The surface this binder covers on Snodgrassella outer membrane protein H is built from helices. One long helix supplies most of it, mixing nonpolar, polar and charged side chains, and neighboring helices add the rest.

The target sequence: MFKKIVLTFAATLLSCTLAWAESIQKLGFIDTSRVYQQSIQAQSIQKDLDKEFAPRQKKLQVMQTEGLKLKEAIESGKIPVTEREAKIKQMLQMDQQYKEAAAELAEEYNLRRNEEFASLQQNANKVIIDMARKEGYDLIIQDAIFVNSKFDITDAVIKALNAQKQ

The starting design, a 68-residue minibinder of two helices joined by a loop: SSEAEKRRILETAEQKYLQSREMLQRALRKLEEAAANGLQAAENIMQFLRNLIQQTEDMLEFVRRVLA

Predicted starting complex, target first:
Amino acid sequence: MFKKIVLTFAATLLSCTLAWAESIQKLGFIDTSRVYQQSIQAQSIQKDLDKEFAPRQKKLQVMQTEGLKLKEAIESGKIPVTEREAKIKQMLQMDQQYKEAAAELAEEYNLRRNEEFASLQQNANKVIIDMARKEGYDLIIQDAIFVNSKFDITDAVIKALNAQKQ
Amino acid sequence: SSEAEKRRILETAEQKYLQSREMLQRALRKLEEAAANGLQAAENIMQFLRNLIQQTEDMLEFVRRVLA
Repeated sequence: MFKKIVLTFAATLLSCTLAWAESIQKLGFIDTSRVYQQSIQAQSIQKDLDKEFAPRQKKLQVMQTEGLKLKEAIESGKIPVTEREAKIKQMLQMDQQYKEAAAELAEEYNLRRNEEFASLQQNANKVIIDMARKEGYDLIIQDAIFVNSKFDITDAVIKALNAQKQ
Repeated sequence: SSEAEKRRILETAEQKYLQSREMLQRALRKLEEAAANGLQAAENIMQFLRNLIQQTEDMLEFVRRVLA
């Protein structure tokens, strides 16, 4: 009687462990650096931002050209001595305004770039979650120090992310 | 008085160029940090800022020579 009960419990425990092991077998790893370098959205961030900021860059080029013209006029000696101090002050003020505007543009560019990167992260997360549900992934991890390459789904994620941009 | 006015203008310009250099260097460092953290480098803007920092150093040297 006890031997049959023990064998029945052992067989039940073995069946449960086998079923559990089979249900936990689809793992994914994503190299987030590759997603942020190789997706179409990632590759277009700089190009799109450069286009967004082109009018302000053109305005800075005009300011630089005007300042350089005034500097050349001062250096050539064409400005009367009585006006020279005022023109030097004007040139210094123009140059300082130009440099301040350039620094502000660079800071705004970096802020906008951070926003676009955050948008890419949100889009990538949506794609990853949808893929995990559709393809039955049990766990997907990011930025591991080491993982066997057979778990790497980075290319599939990039492909899915790029198809979304179509 | 004219000489005193000229010196005042140049001393003010020196202080503002020191401030501009600091602003430009800070902006460049933020872009370099983003590039080091895996974001695509904004090479055109970073090179533009490096050129402006050099121009600011040249203007500081010019102003200081005139003040000496």

Nothing here is measured by experiment; structures and binding effects alike are computed predictions. Each step makes one swap in the incumbent, the best binder so far, and only a swap that improves on it is carried forward.

Q: What impact does F48A have on predicted binding strength?

A: Predicted strength decreases. On the binder's second helix, F48 rests against target L60, Y98 and A102, while alanine makes no lasting contact. The ring probably covers a nonpolar patch that a methyl group cannot reach.

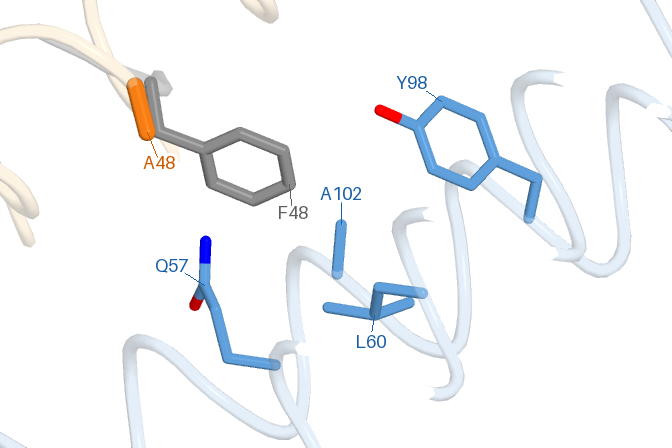
F48A, with the old side chain in gray, the new one in orange, and target Q57, L60, Y98 and A102 in blue. These views use one predicted model apiece and draw its polar contacts as dashes; a bond that most other predictions lack is treated as absent in the text.

Q: How does A13N stack up against the incumbent on modelled binding?

A: Behind it. Both side chains reach from the first helix to target L92, so the likely cost is a polar amide placed against a leucine. New contacts along the second helix do not compensate.

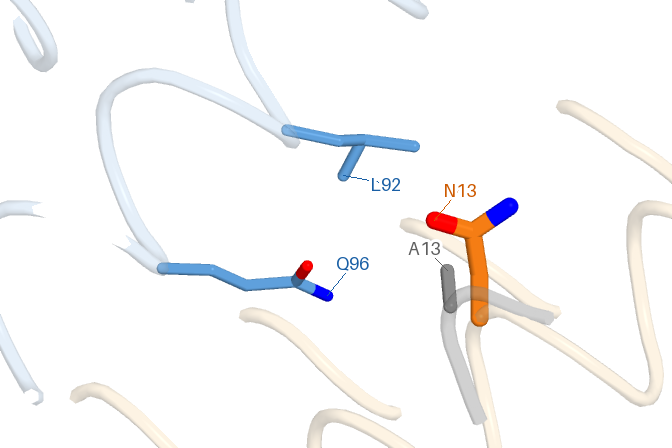
A13N beside target L92 and Q96.

Q: What does L52Y do to the binder's expected affinity?

A: Lowers it. Tyrosine keeps this second-helix position's contact with target Y98, reaches Q64 and hydrogen-bonds to D95. However, binder K16, L24 and L31 lose contacts, suggesting that the larger ring shifts how the first helix sits.

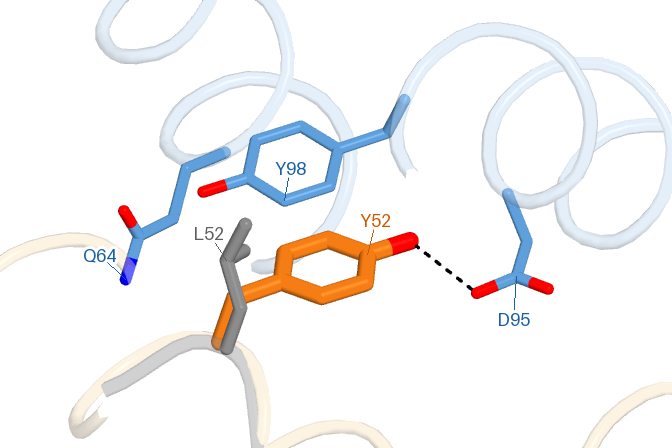
L52Y with target Q64, D95 and Y98, the old binder laid onto the new pose.

Q: What consequence does A34D have for computed binding?

A: It becomes weaker. Late in the first helix, alanine only grazes target N110 and R113, whereas aspartate forms a salt bridge with R113. Meanwhile binder Y17 leaves target L92 and binder F48 leaves target A102, losses that may outweigh the charge pair.

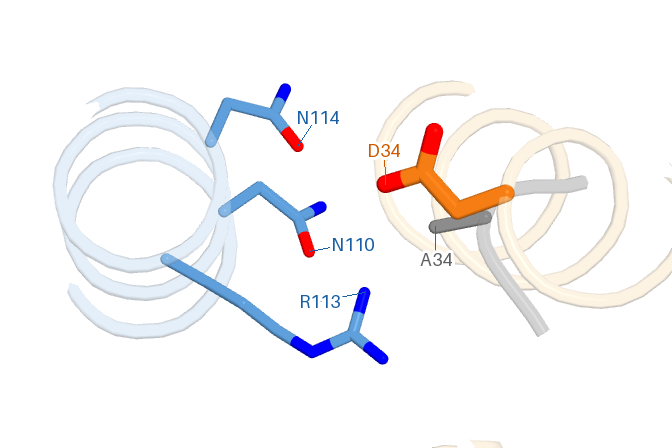
A34D near target N110, R113 and N114.

Q: How does K30V affect predicted binding strength?

A: It is essentially unaffected. Valine on the first helix settles against target N110, which lysine only brushes, but the closer contact brings no clear benefit.

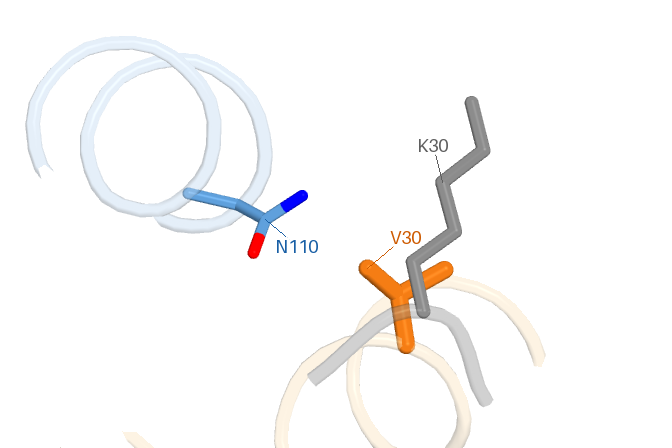
K30V next to target N110.

Q: Where does Q40P stand against the incumbent on modelled binding?

A: Ahead of it, and it becomes the incumbent. This loop position keeps its backbone hydrogen bond to target R113, and proline adds contacts with target Y36, Q37 and F117. Its nonpolar ring suits aromatic neighbors and may also steady the loop.

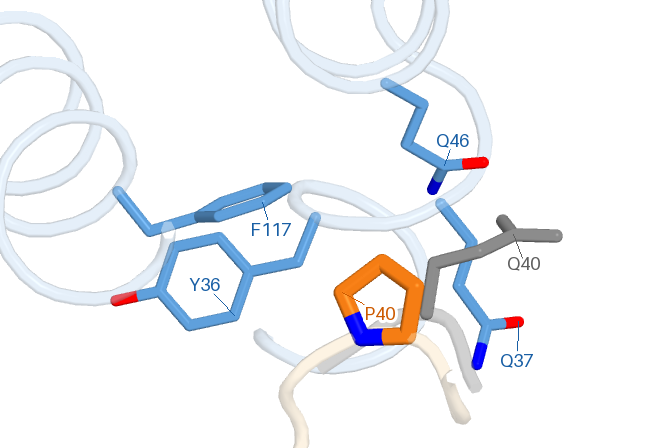
Q40P among target Y36, Q37, Q46 and F117.

Q: What does A34W do to expected affinity?

A: Lowers it sharply. Tryptophan presses against target R113 and F117, where alanine hardly meets the surface. The binder's loop uses those same residues, so crowding is plausible. With aspartate also behind, this position seems to prefer a small, neutral side chain.

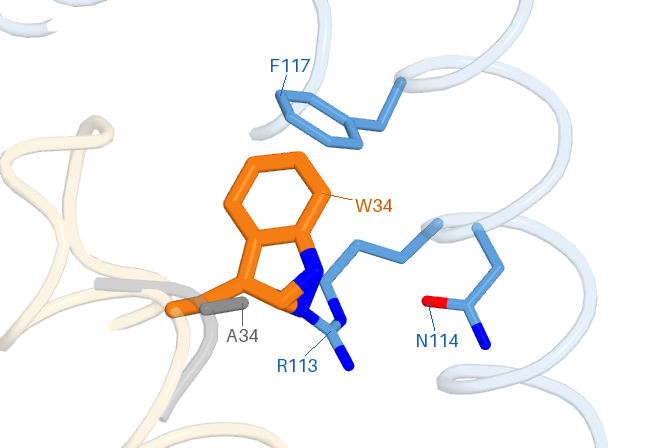
A34W with target R113, N114 and F117, the old binder laid onto the new pose.

Q: What consequence does K16L have for computed binding?

A: None to speak of. Leucine keeps this first-helix position's contact with target Q96 and adds L92. Next door, binder Y17 loses its hold on target D95 and Q96, so the changes may cancel.

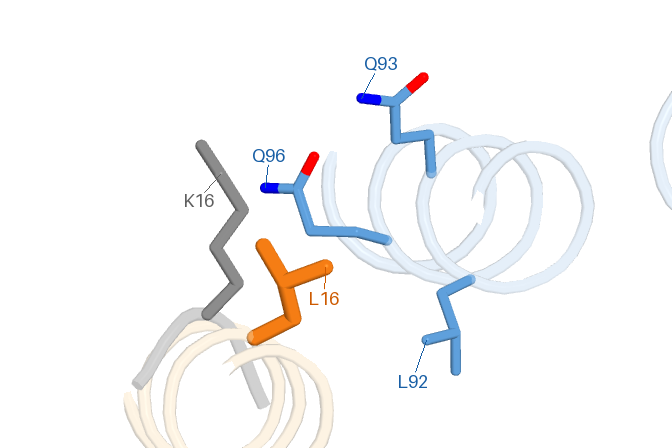
K16L beside target L92, Q93 and Q96.

Q: What is the impact of A27M on predicted binding strength?

A: It decreases. Alanine on the first helix touches target E107, and methionine reaches A106 too. Binder R26 loses its salt bridge to target E107, and binder L24 leaves target A103, so methionine may be gaining contact at its neighbors' expense.

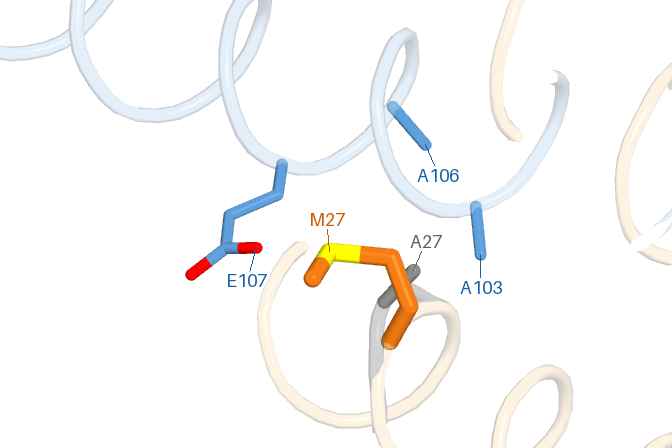
A27M near target A103, A106 and E107.

Q: How does L24F stack up against the incumbent on modelled binding?

A: Ahead of it, so the swap joins Q40P. From the first helix, phenylalanine keeps leucine's contacts with target K99 and A103 and adds A102. Two small alanines plausibly leave room for a broad ring, though contacts also shift on the second helix.

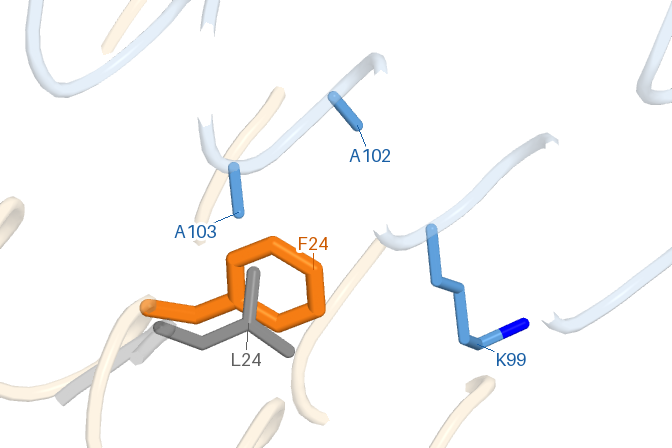
L24F with target K99, A102 and A103.

Q: What does L31W do to the binder's expected affinity?

A: Lowers it. Leucine on the first helix already lies against target Y109 and N110, and tryptophan adds R113. Binder F24 loses target A102, and binder A27 and K30 lose target N110, suggesting that the bulk disturbs the surrounding fit.

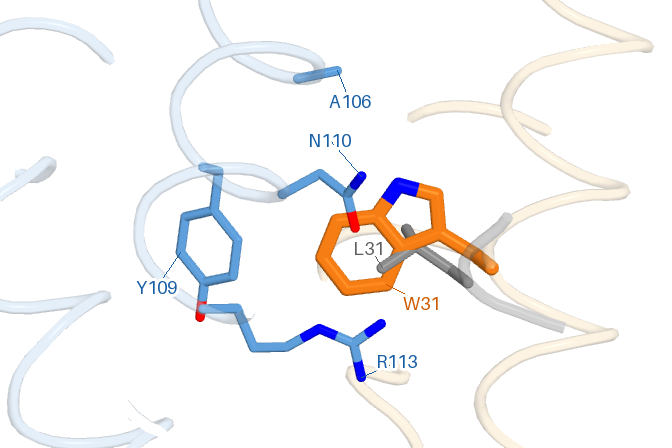
L31W among target A106, Y109, N110 and R113.

Q: What follows from K16A for computed binding?

A: It is about unchanged. Alanine leaves only a faint contact with target Q96. Since lysine, leucine and alanine fare alike, this side chain probably contributes little.

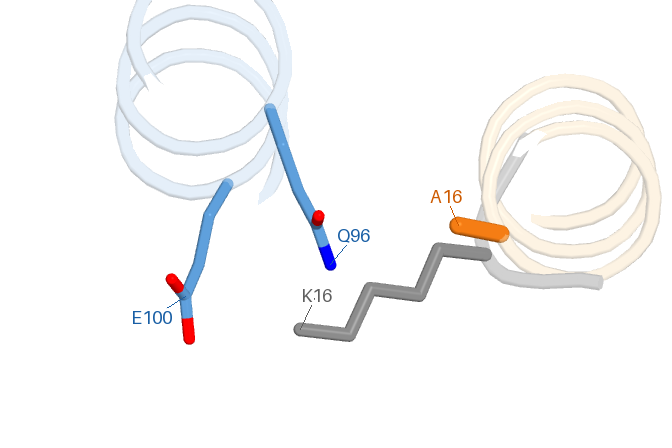
K16A near target Q96 and E100.

Q: What impact does M59F have on predicted binding strength?

A: Predicted strength falls. On the second helix, methionine meets target K71 and M91; phenylalanine keeps M91 but trades K71 for L92 and D95. A rigid ring beside an aspartate may fit less well than the flexible chain, and some first-helix contacts slip too.

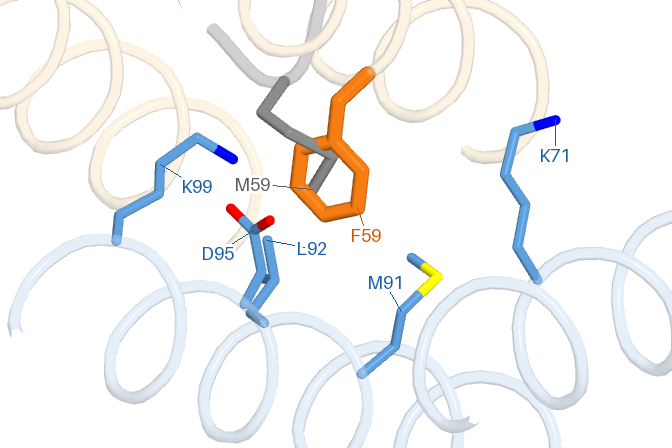
M59F with target K71, M91, L92, D95 and K99.

Q: How does L10A compare with the incumbent on modelled binding?

A: Roughly level. This first-helix leucine only skims target L92, so there is apparently little to lose when alanine falls out of reach.

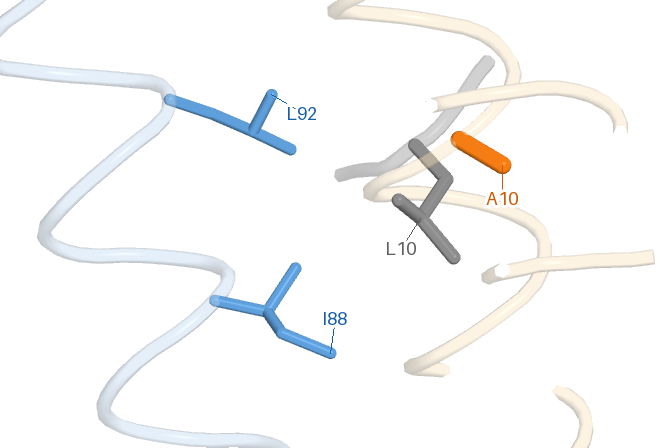
L10A near target I88 and L92.

Q: What does M23R do to expected affinity?

A: Raises it, and the swap enters the incumbent. Arginine preserves this first-helix position's contact with target A103 and adds salt bridges to E100 and E107. Its long stem seems to do methionine's job while its positive tip pairs with the flanking glutamates.

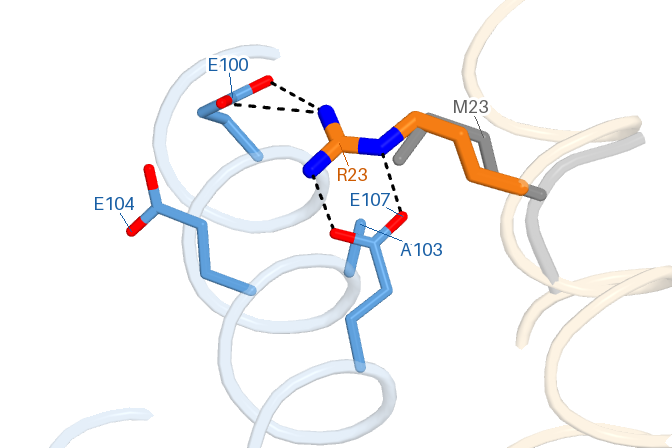
M23R among target E100, A103, E104 and E107.

Q: What consequence does A27Q have for computed binding?

A: Nothing appreciable. The backbone hydrogen bond to target N110 remains, and glutamine adds another to that residue while touching A106 and E107. These gains do not explain the tie. Methionine's setback, on an earlier incumbent, was probably not a matter of length alone.

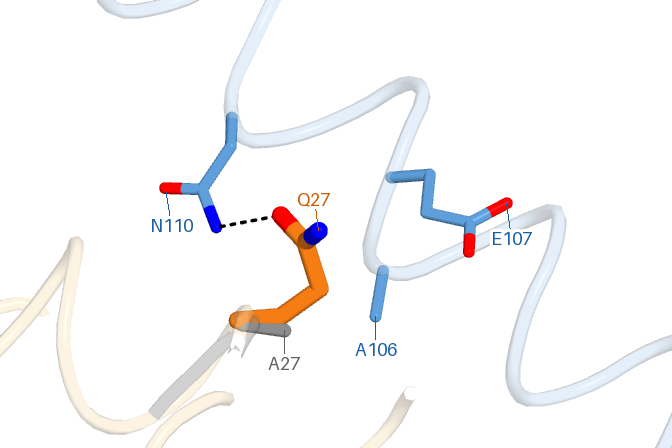
A27Q beside target A106, E107 and N110.

Q: How does Y17I affect predicted binding strength?

A: It holds about steady. Tyrosine on the first helix touches target L92, D95, Q96 and K99 and hydrogen-bonds to D95, which isoleucine scarcely reaches. New hydrogen bonds from binder Q55 to target D95 and K99 may make up the difference.

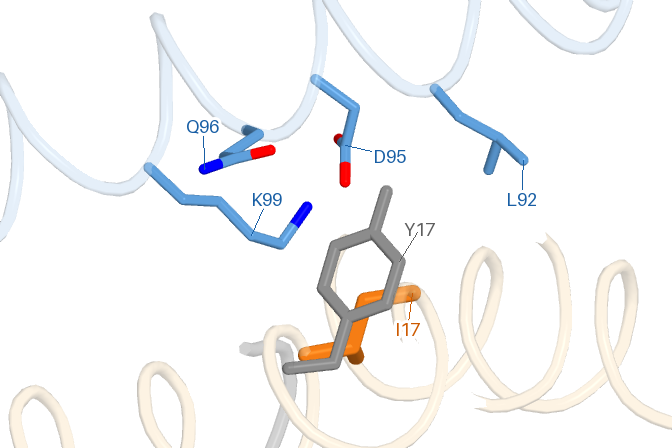
Y17I with target L92, D95, Q96 and K99.

The best design overall carries M23R + L24F + Q40P, and its predicted binding is far better than the start's.

Its sequence: SSEAEKRRILETAEQKYLQSRERFQRALRKLEEAAANGLPAAENIMQFLRNLIQQTEDMLEFVRRVLA

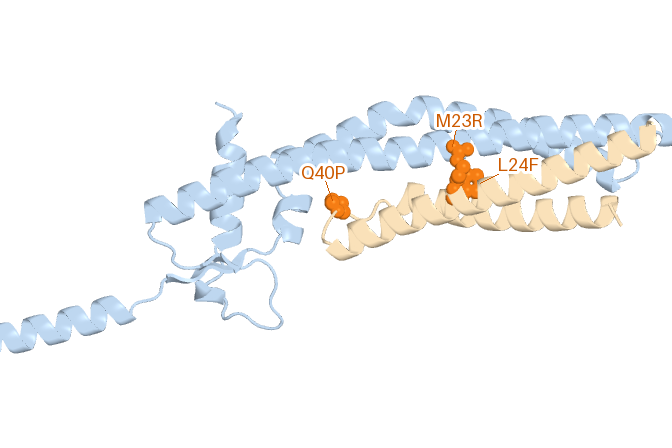
The whole final complex, with the target pale blue, the binder pale orange, and the side chains changed by M23R + L24F + Q40P as orange spheres.

Against this target, the predictions favor side chains that keep their position's contacts while adding well-matched ones. On the binder, that means arginine at 23 between target E100 and E107, phenylalanine at 24 over target K99, A102 and A103, and proline at 40 against target Y36 and F117. On the second helix, they favor keeping the aromatic ring at 48, the moderately sized leucine at 52 and the flexible methionine at 59. Binder positions 10, 16, 17 and 30 tolerate the swaps tried.

The predictions count against large rings at binder positions 31, 52, 59 and especially 34, and against asparagine at 13, methionine at 27 and aspartate at 34. Alanine serves well at 13, 27 and 34. At this surface, an added contact is best judged together with what the rest of the binder gives up to make it.